Q: The target is a DUF2017 family protein from Leucobacter.

Target sequence: MTTERLQRLRSEARLERDTILEHRMRDGEDPAVAVAEVPDVDELVVLALRDEMLEDRGRLAEFGLARLAARSGGPDAREHRRNADRVEFELLREIAAGVPELTLAVWRVSHDLDVD

Starting minibinder: SPPERFERVIREAEAAARRFADDEEARKKLEEVIAQGKEDLAELKELLDEAGDDSELRREVEALIIAVQRSFERQFVIILLDAIGRRMDAADQ

This is the structural model for those sequences.
């Protein structure tokens, strides 16, 4: 990844983050809570790269459906969660290996993958 | 400030190490990386103190703190991602 592309992604993520924060505060949320809950700029870049990689591989819809099934509380929810977490983990490892500047952000995004 | 940011990252690595204390490989590697990061930061903070009000030298030391922090981040995160992978592999068994 080039420095110019990373800077563009950061600029786009900053605009996205500002929009999310503005919307949440317009809805009446405490600014301190909103800032703590909304991902940082580089975390948003990581999530955007993950989705881009899934889209390029024709797997974005498959991944989204698995995550929805994982939340459904049905009998297969745990299996769907493990499958979706494995896919996400592998993509996050690829991002950390390919974009050293995002290594800490990848770790911070991966916290939810820490099975028990 | 750059030294305060590096300190926060070290504390983040220590917290993560406690979460993976049952993974002997990760624990051993993290102990070495964290100890080295603390030693490096302590040396860099001494250089920052010695620079006093020399603005150019302070900026150079701060740039080095940032570079060392990024190297530290790569080391601890690779160790932890490997530990996550082992947990996932074990859960699939």
């Amino acid at each position: 990844m080039t420095t110019e592309r990373l800077q563009r992604l950061r600029s786009e993520a900053r605009l996205e983050r500002d929009t999310i924060l503005e919307h949440r505060m317009r809805d009446g949320e405490d600014p301190a809570v909103a800032v703590a809950e909304v991902p940082d700029v580089d975390e948003l870049v990581v999530l955007a790269l993950r989705d881009e990689m899934l889209e390029d591989r024709g797997r974005l819809a498959e991944f989204g459906l698995a995550r929805l099934a994982a939340r459904s509380g049905g009998p297969d929810a745990r299996e769907h969660r493990r499958n979706a977490d494995r896919v996400e983990f592998e993509l996050l490892r690829e991002i950390a290996a390919g974009v050293p500047e995002l290594t800490l952000a990848v770790w911070r995004v991966s916290h939810d993958l820490d099975v028990d | 400030s750059p030294p305060e940011r590096f300190e926060r990252v070290i504390r983040e690595a220590e917290a993560a190490a406690r979460r993976f204390a049952d993974d002997e490989e990760a624990r051993k590697k993290l102990e070495e990386v964290i100890a080295q990061g603390k030693e490096d930061l302590a040396e860099l903070k001494e250089l920052l103190d010695e620079a006093g009000d020399d603005s150019e030298l302070r900026r150079e030391v701060e740039a080095l703190i940032i570079a060392v922090q990024r190297s530290f981040e790569r080391q601890f995160v690779i160790i932890l991602l490997d530990a996550i992978g082992r947990r996932m592999d074990a859960a699939d068994q």

A: Every structure and outcome here is predicted, and none is measured.

Q: The first step is Leu81Glu, where the binder's leucine rests against target Phe89. Is the variant predicted to bind more strongly or more weakly than the starting design, our initial template?

A: More weakly, with no reliable pose. A charged carboxylate probably suits this aromatic surface poorly.

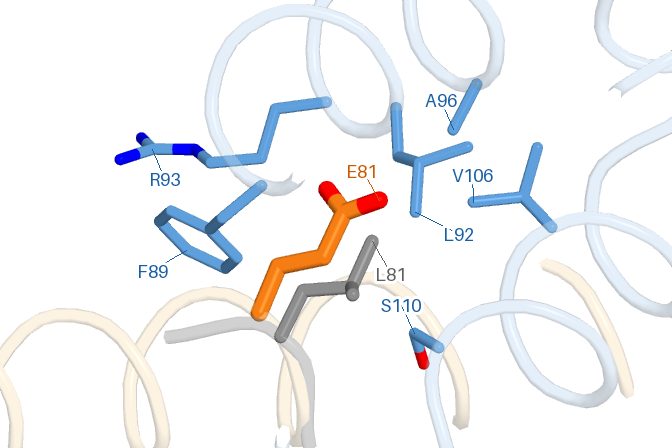
Leu81Glu overlaid on the template's pose near target Phe89, Leu92 and Val106, with the old side chain gray, the new orange and target residues blue. Each close-up shows one of several predicted models, with close polar atoms joined by dashes; the text goes by what most predictions agree on, which may be fewer bonds.

Q: Binder Glu12 forms a salt bridge with target Arg108. How does Glu12Val change predicted affinity?

A: It falls sharply, and the binder's placement becomes uncertain. Valine cannot pair with arginine's charge, which may explain the loss.

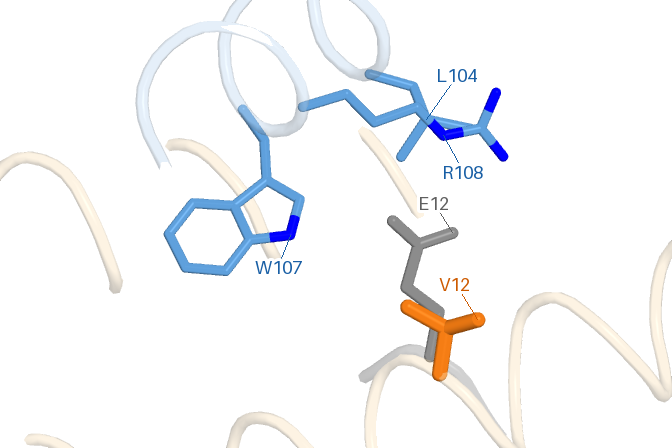
Glu12Val overlaid on the template's pose near target Trp107 and Arg108.

Q: Does Glu12Tyr, replacing the same salt-bridging residue, outperform the template in predicted binding?

A: No, it underperforms badly and yields no dependable pose. Tyrosine offers length and a hydroxyl, but the negative charge seems to be what matters.

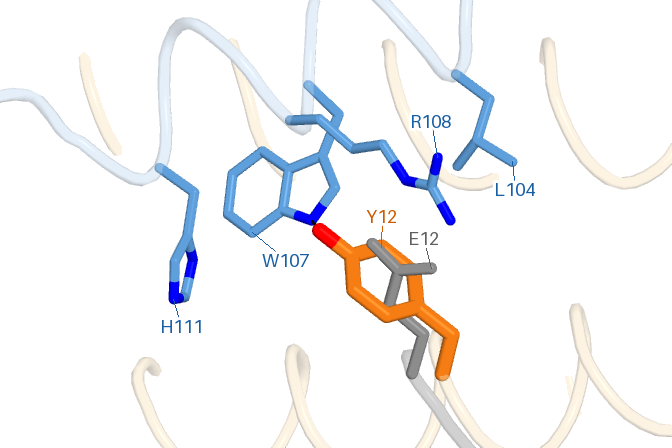
Glu12Tyr beside target Trp107, Arg108 and His111.

Q: Binder Gly85 only grazes target Arg86 and Phe89. Which way does Gly85Trp move predicted binding?

A: Steeply downward, without a trustworthy pose. There is probably no room for so large a ring.

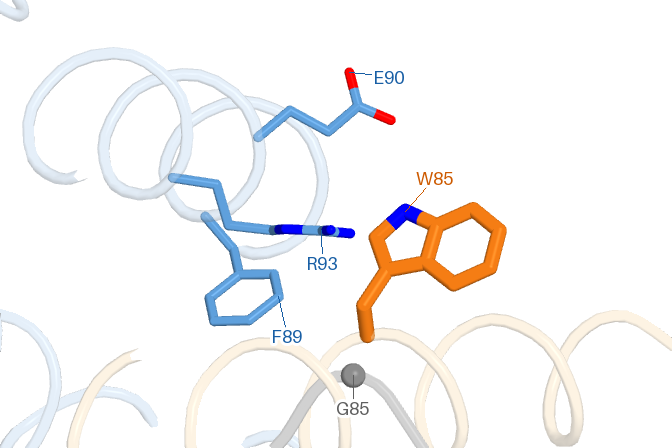
Gly85Trp beside target Phe89, Glu90 and Arg93.

Q: Binder Ala16 sits against target Trp107. Is Ala16Ile a stronger or weaker binder in the model?

A: Much weaker, and its position on the target is unresolved. The extra bulk may crowd the tryptophan.

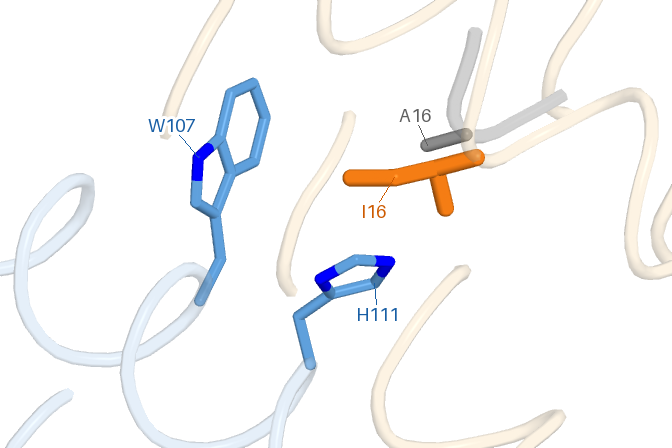
Ala16Ile beside target Trp107 and His111.

Q: Binder Phe76 lies against target Leu104 and Trp107. What does Phe76Trp do to predicted affinity?

A: It rises, and this variant becomes the template. Tryptophan touches the same residues, so the gain may come from a broader ring covering them more fully.

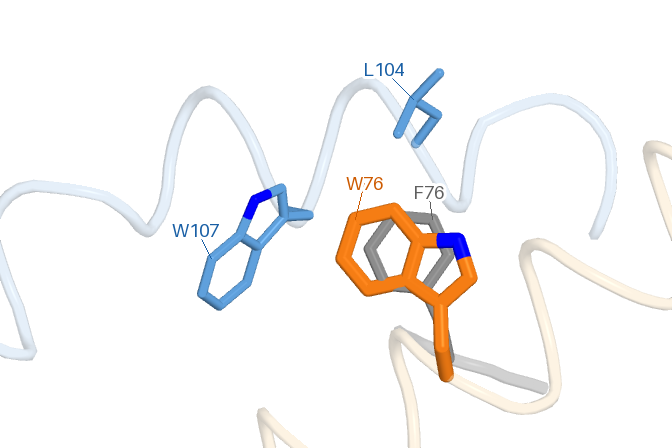
Phe76Trp beside target Leu104 and Trp107.

Q: In this template, binder Arg19 leans on and hydrogen-bonds to target His111, and forms a salt bridge with Asp114. Is Arg19His predicted to do better?

A: No, it underperforms. Histidine merely brushes target His111 and Asp116, and binder Met88 loses touch with target Leu113. Shorter and mostly neutral, histidine likely cannot replace the charge pairing.

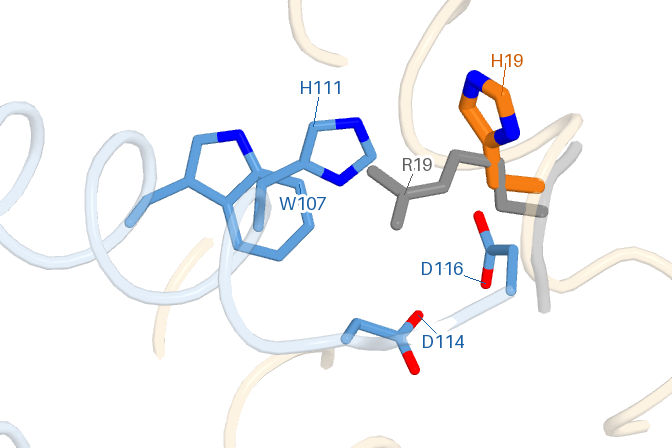
Arg19His beside target His111, Asp114 and Asp116.

Q: Binder Leu80 contacts target Trp107. In which direction does Leu80Ala shift computed binding?

A: Neither way appreciably, so the template keeps leucine. Alanine still touches Trp107, while binder Phe20 gains contact with that ring and binder Arg87 with target Asp114. These adjustments may offset the smaller side chain.

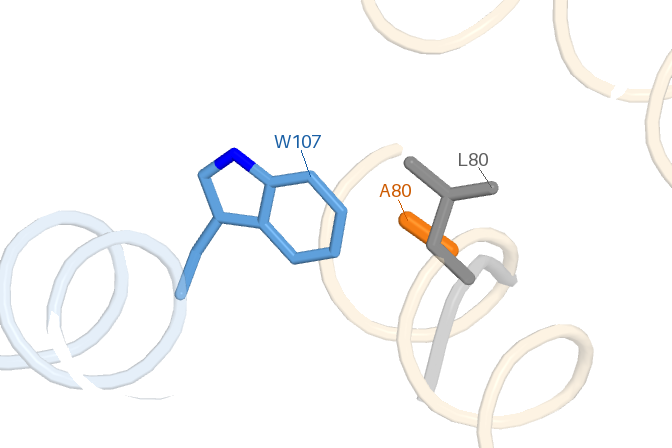
Leu80Ala beside target Trp107.

Q: The next step is Ala16Val, again where the binder's alanine meets target Trp107. Is predicted binding stronger or weaker?

A: Far weaker, with no convincing pose. Even this modest, branched enlargement appears too much for the space.

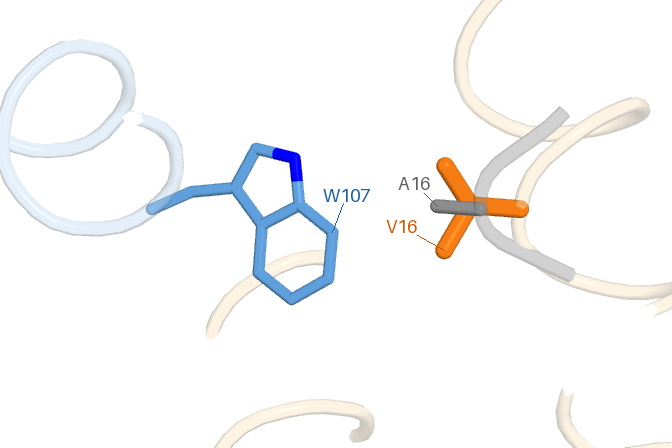
Ala16Val beside target Trp107.

Q: Binder Phe20 rests against target Asp114. How does predicted affinity respond to Phe20Asn?

A: It falls, and the pose is uncertain. The ring may supply packing, at the interface or within the binder, that a small polar amide cannot.

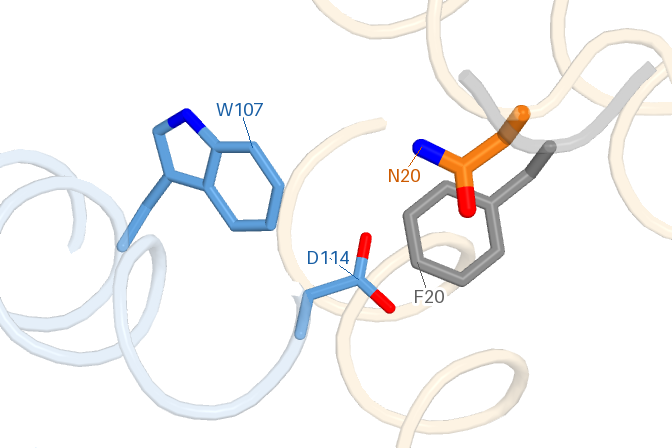
Phe20Asn beside target Trp107 and Asp114.

Q: Binder Glu73 lies alongside target Leu104. Does Glu73Arg beat the template in the predictions?

A: No, it falls far short and has no settled pose. The leucine contact alone does not explain this, but the new positive charge may be repelled by nearby target Arg108.

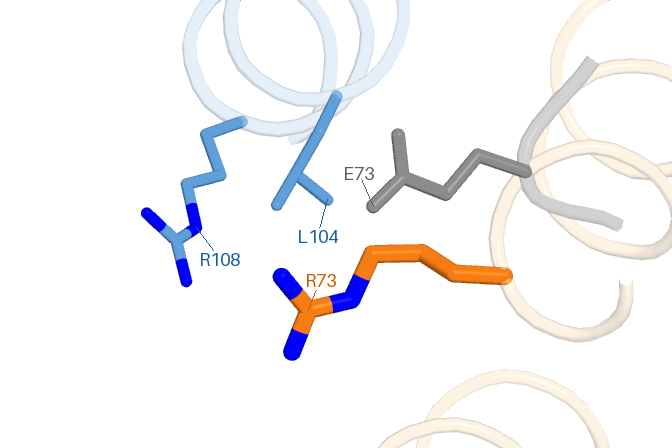
Glu73Arg beside target Leu104 and Arg108.

Q: Ala16Arg replaces the binder's methyl group facing target Trp107. Which way does modelled binding go?

A: Sharply downward, again without a reliable pose. Arginine can stack on tryptophan, but like isoleucine and valine it is probably too big here.

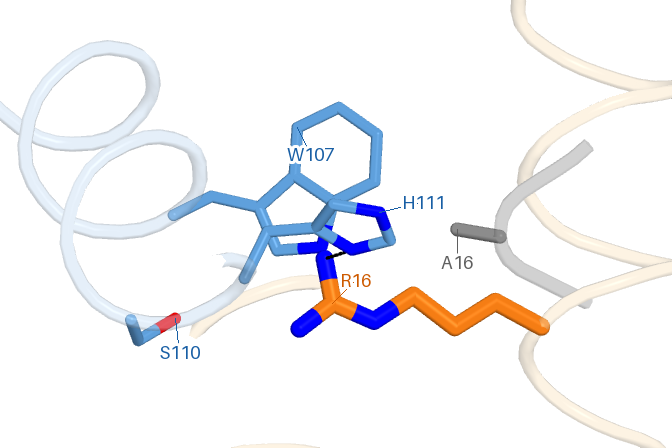
Ala16Arg beside target Trp107, Ser110 and His111.

Q: Binder Leu81 still touches target Phe89. Is Leu81Phe predicted to be stronger or weaker than the template?

A: Much stronger, and it becomes the template. Phenylalanine keeps the Phe89 contact, reaches target Leu92, Arg93, Val106, Trp107 and Ser110, and adds a hydrogen bond to Arg93 involving backbone. The ring seems to fill a largely hydrophobic pocket that leucine only skims.

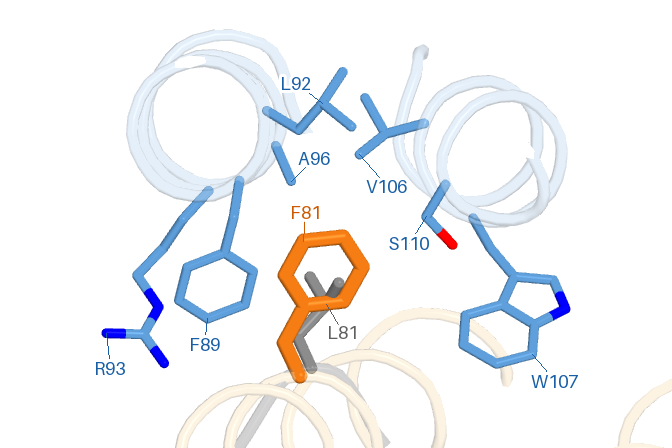
Leu81Phe among target Phe89, Leu92, Arg93, Val106, Trp107 and Ser110.

Q: Binder Arg19 now lies against target Asp116, forming a salt bridge. What change in predicted affinity follows Arg19Asn?

A: It drops steeply. Asparagine makes no lasting target contact, and binder Phe81 loses its hydrogen bond to target Arg93. The amide presumably lacks both the reach and the charge to hold Asp116.

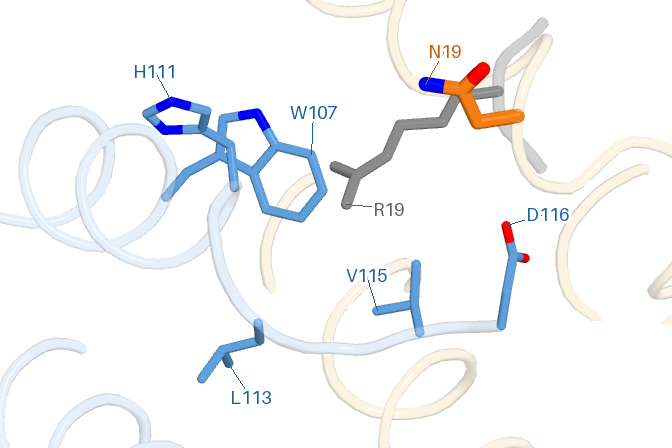
Arg19Asn near target His111, Val115 and Asp116.

Q: Binder Leu64 has no persistent contact with the target. Is Leu64Glu expected to outperform the template at binding?

A: Yes, and it is carried forward as the template. Glutamate makes no lasting target contact either, so the contacts leave the gain unexplained. An effect on the binder's own fold or overall charge is possible.

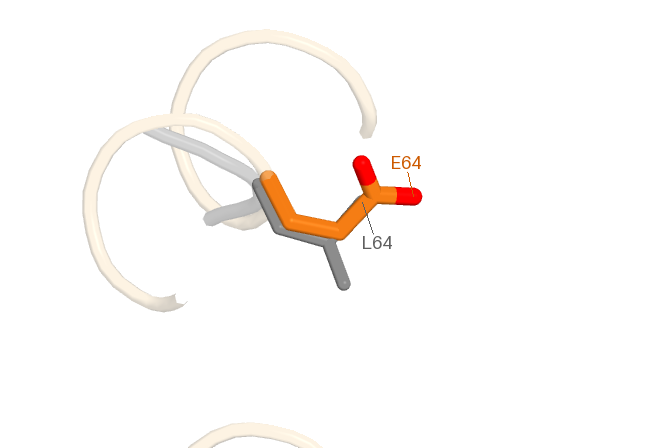
Leu64Glu, with no target residue close enough to be drawn.

Q: Arg19His comes up again on this template, where the binder's arginine touches and pairs with target Asp116. Which direction does predicted binding take?

A: Strongly downward. Histidine keeps no regular target contact. Binder Ile84 shifts from target Val115 to Trp107, while binder Arg87 loses its hydrogen bond to the Val115 backbone and switches its salt bridge from target Asp116 to Asp114. Arg19 thus seems to help hold the target's tail in place.

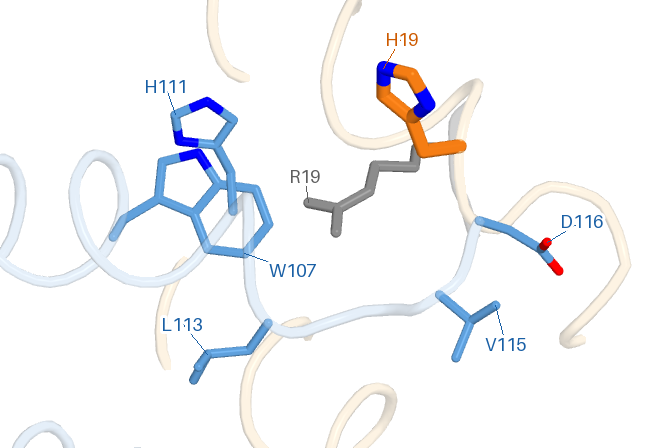
Arg19His near target His111, Val115 and Asp116.

Q: Binder Phe81 contacts target Phe89, Leu92, Arg93, Val106, Trp107 and Ser110, with a hydrogen bond to Arg93. Is the reversal Phe81Leu stronger or weaker in the model?

A: Far weaker. Leucine retains only Phe89, and binder Arg19 no longer lies snugly against target Asp116. This supports the idea that the ring fills the pocket.

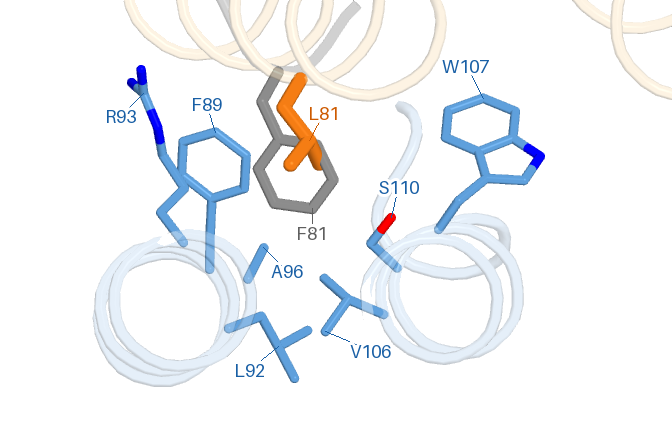
Phe81Leu among target Phe89, Leu92, Arg93, Val106, Trp107 and Ser110.

Q: Which design is best overall?

A: The one carrying Phe76Trp, Leu81Phe and Leu64Glu. It is predicted to bind far better than the starting design, with a confidently modelled interface.

Final sequence: SPPERFERVIREAEAAARRFADDEEARKKLEEVIAQGKEDLAELKELLDEAGDDSELRREVEAEIIAVQRSFERQWVIILFDAIGRRMDAADQ

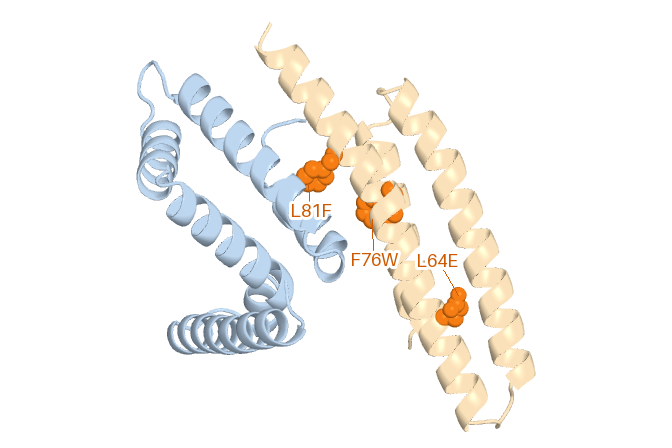
The final complex, with the target pale blue, the binder pale orange and side chains that differ from the start as orange spheres.

Q: What does this target want from a binder?

A: The predictions favor an aromatic core on the binder's third helix: phenylalanine at 81 in the pocket between target Phe89 and Trp107, and tryptophan at 76 against target Leu104 and Trp107. Binder Val77, Ile84 and Met88 add nonpolar contacts, though no substitution tests them, and position 80 tolerates alanine.

Around that core, they favor complementary charges: binder Glu12 for target Arg108, and binder Arg19 for the acidic tail at Asp116. Also modelled, but untested, are salt bridges from binder Asp82, Arg87, Asp89 and Asp92 to target Arg93, Asp116, Arg86 and Arg82, respectively. Binder Phe20 is worth keeping, and glutamate is preferred to leucine at 64, away from the interface.

The predictions argue against enlarging binder Ala16, putting a bulky ring at Gly85, removing the charge at 12 or 19, reversing it at 73, or placing an acid in the pocket at 81.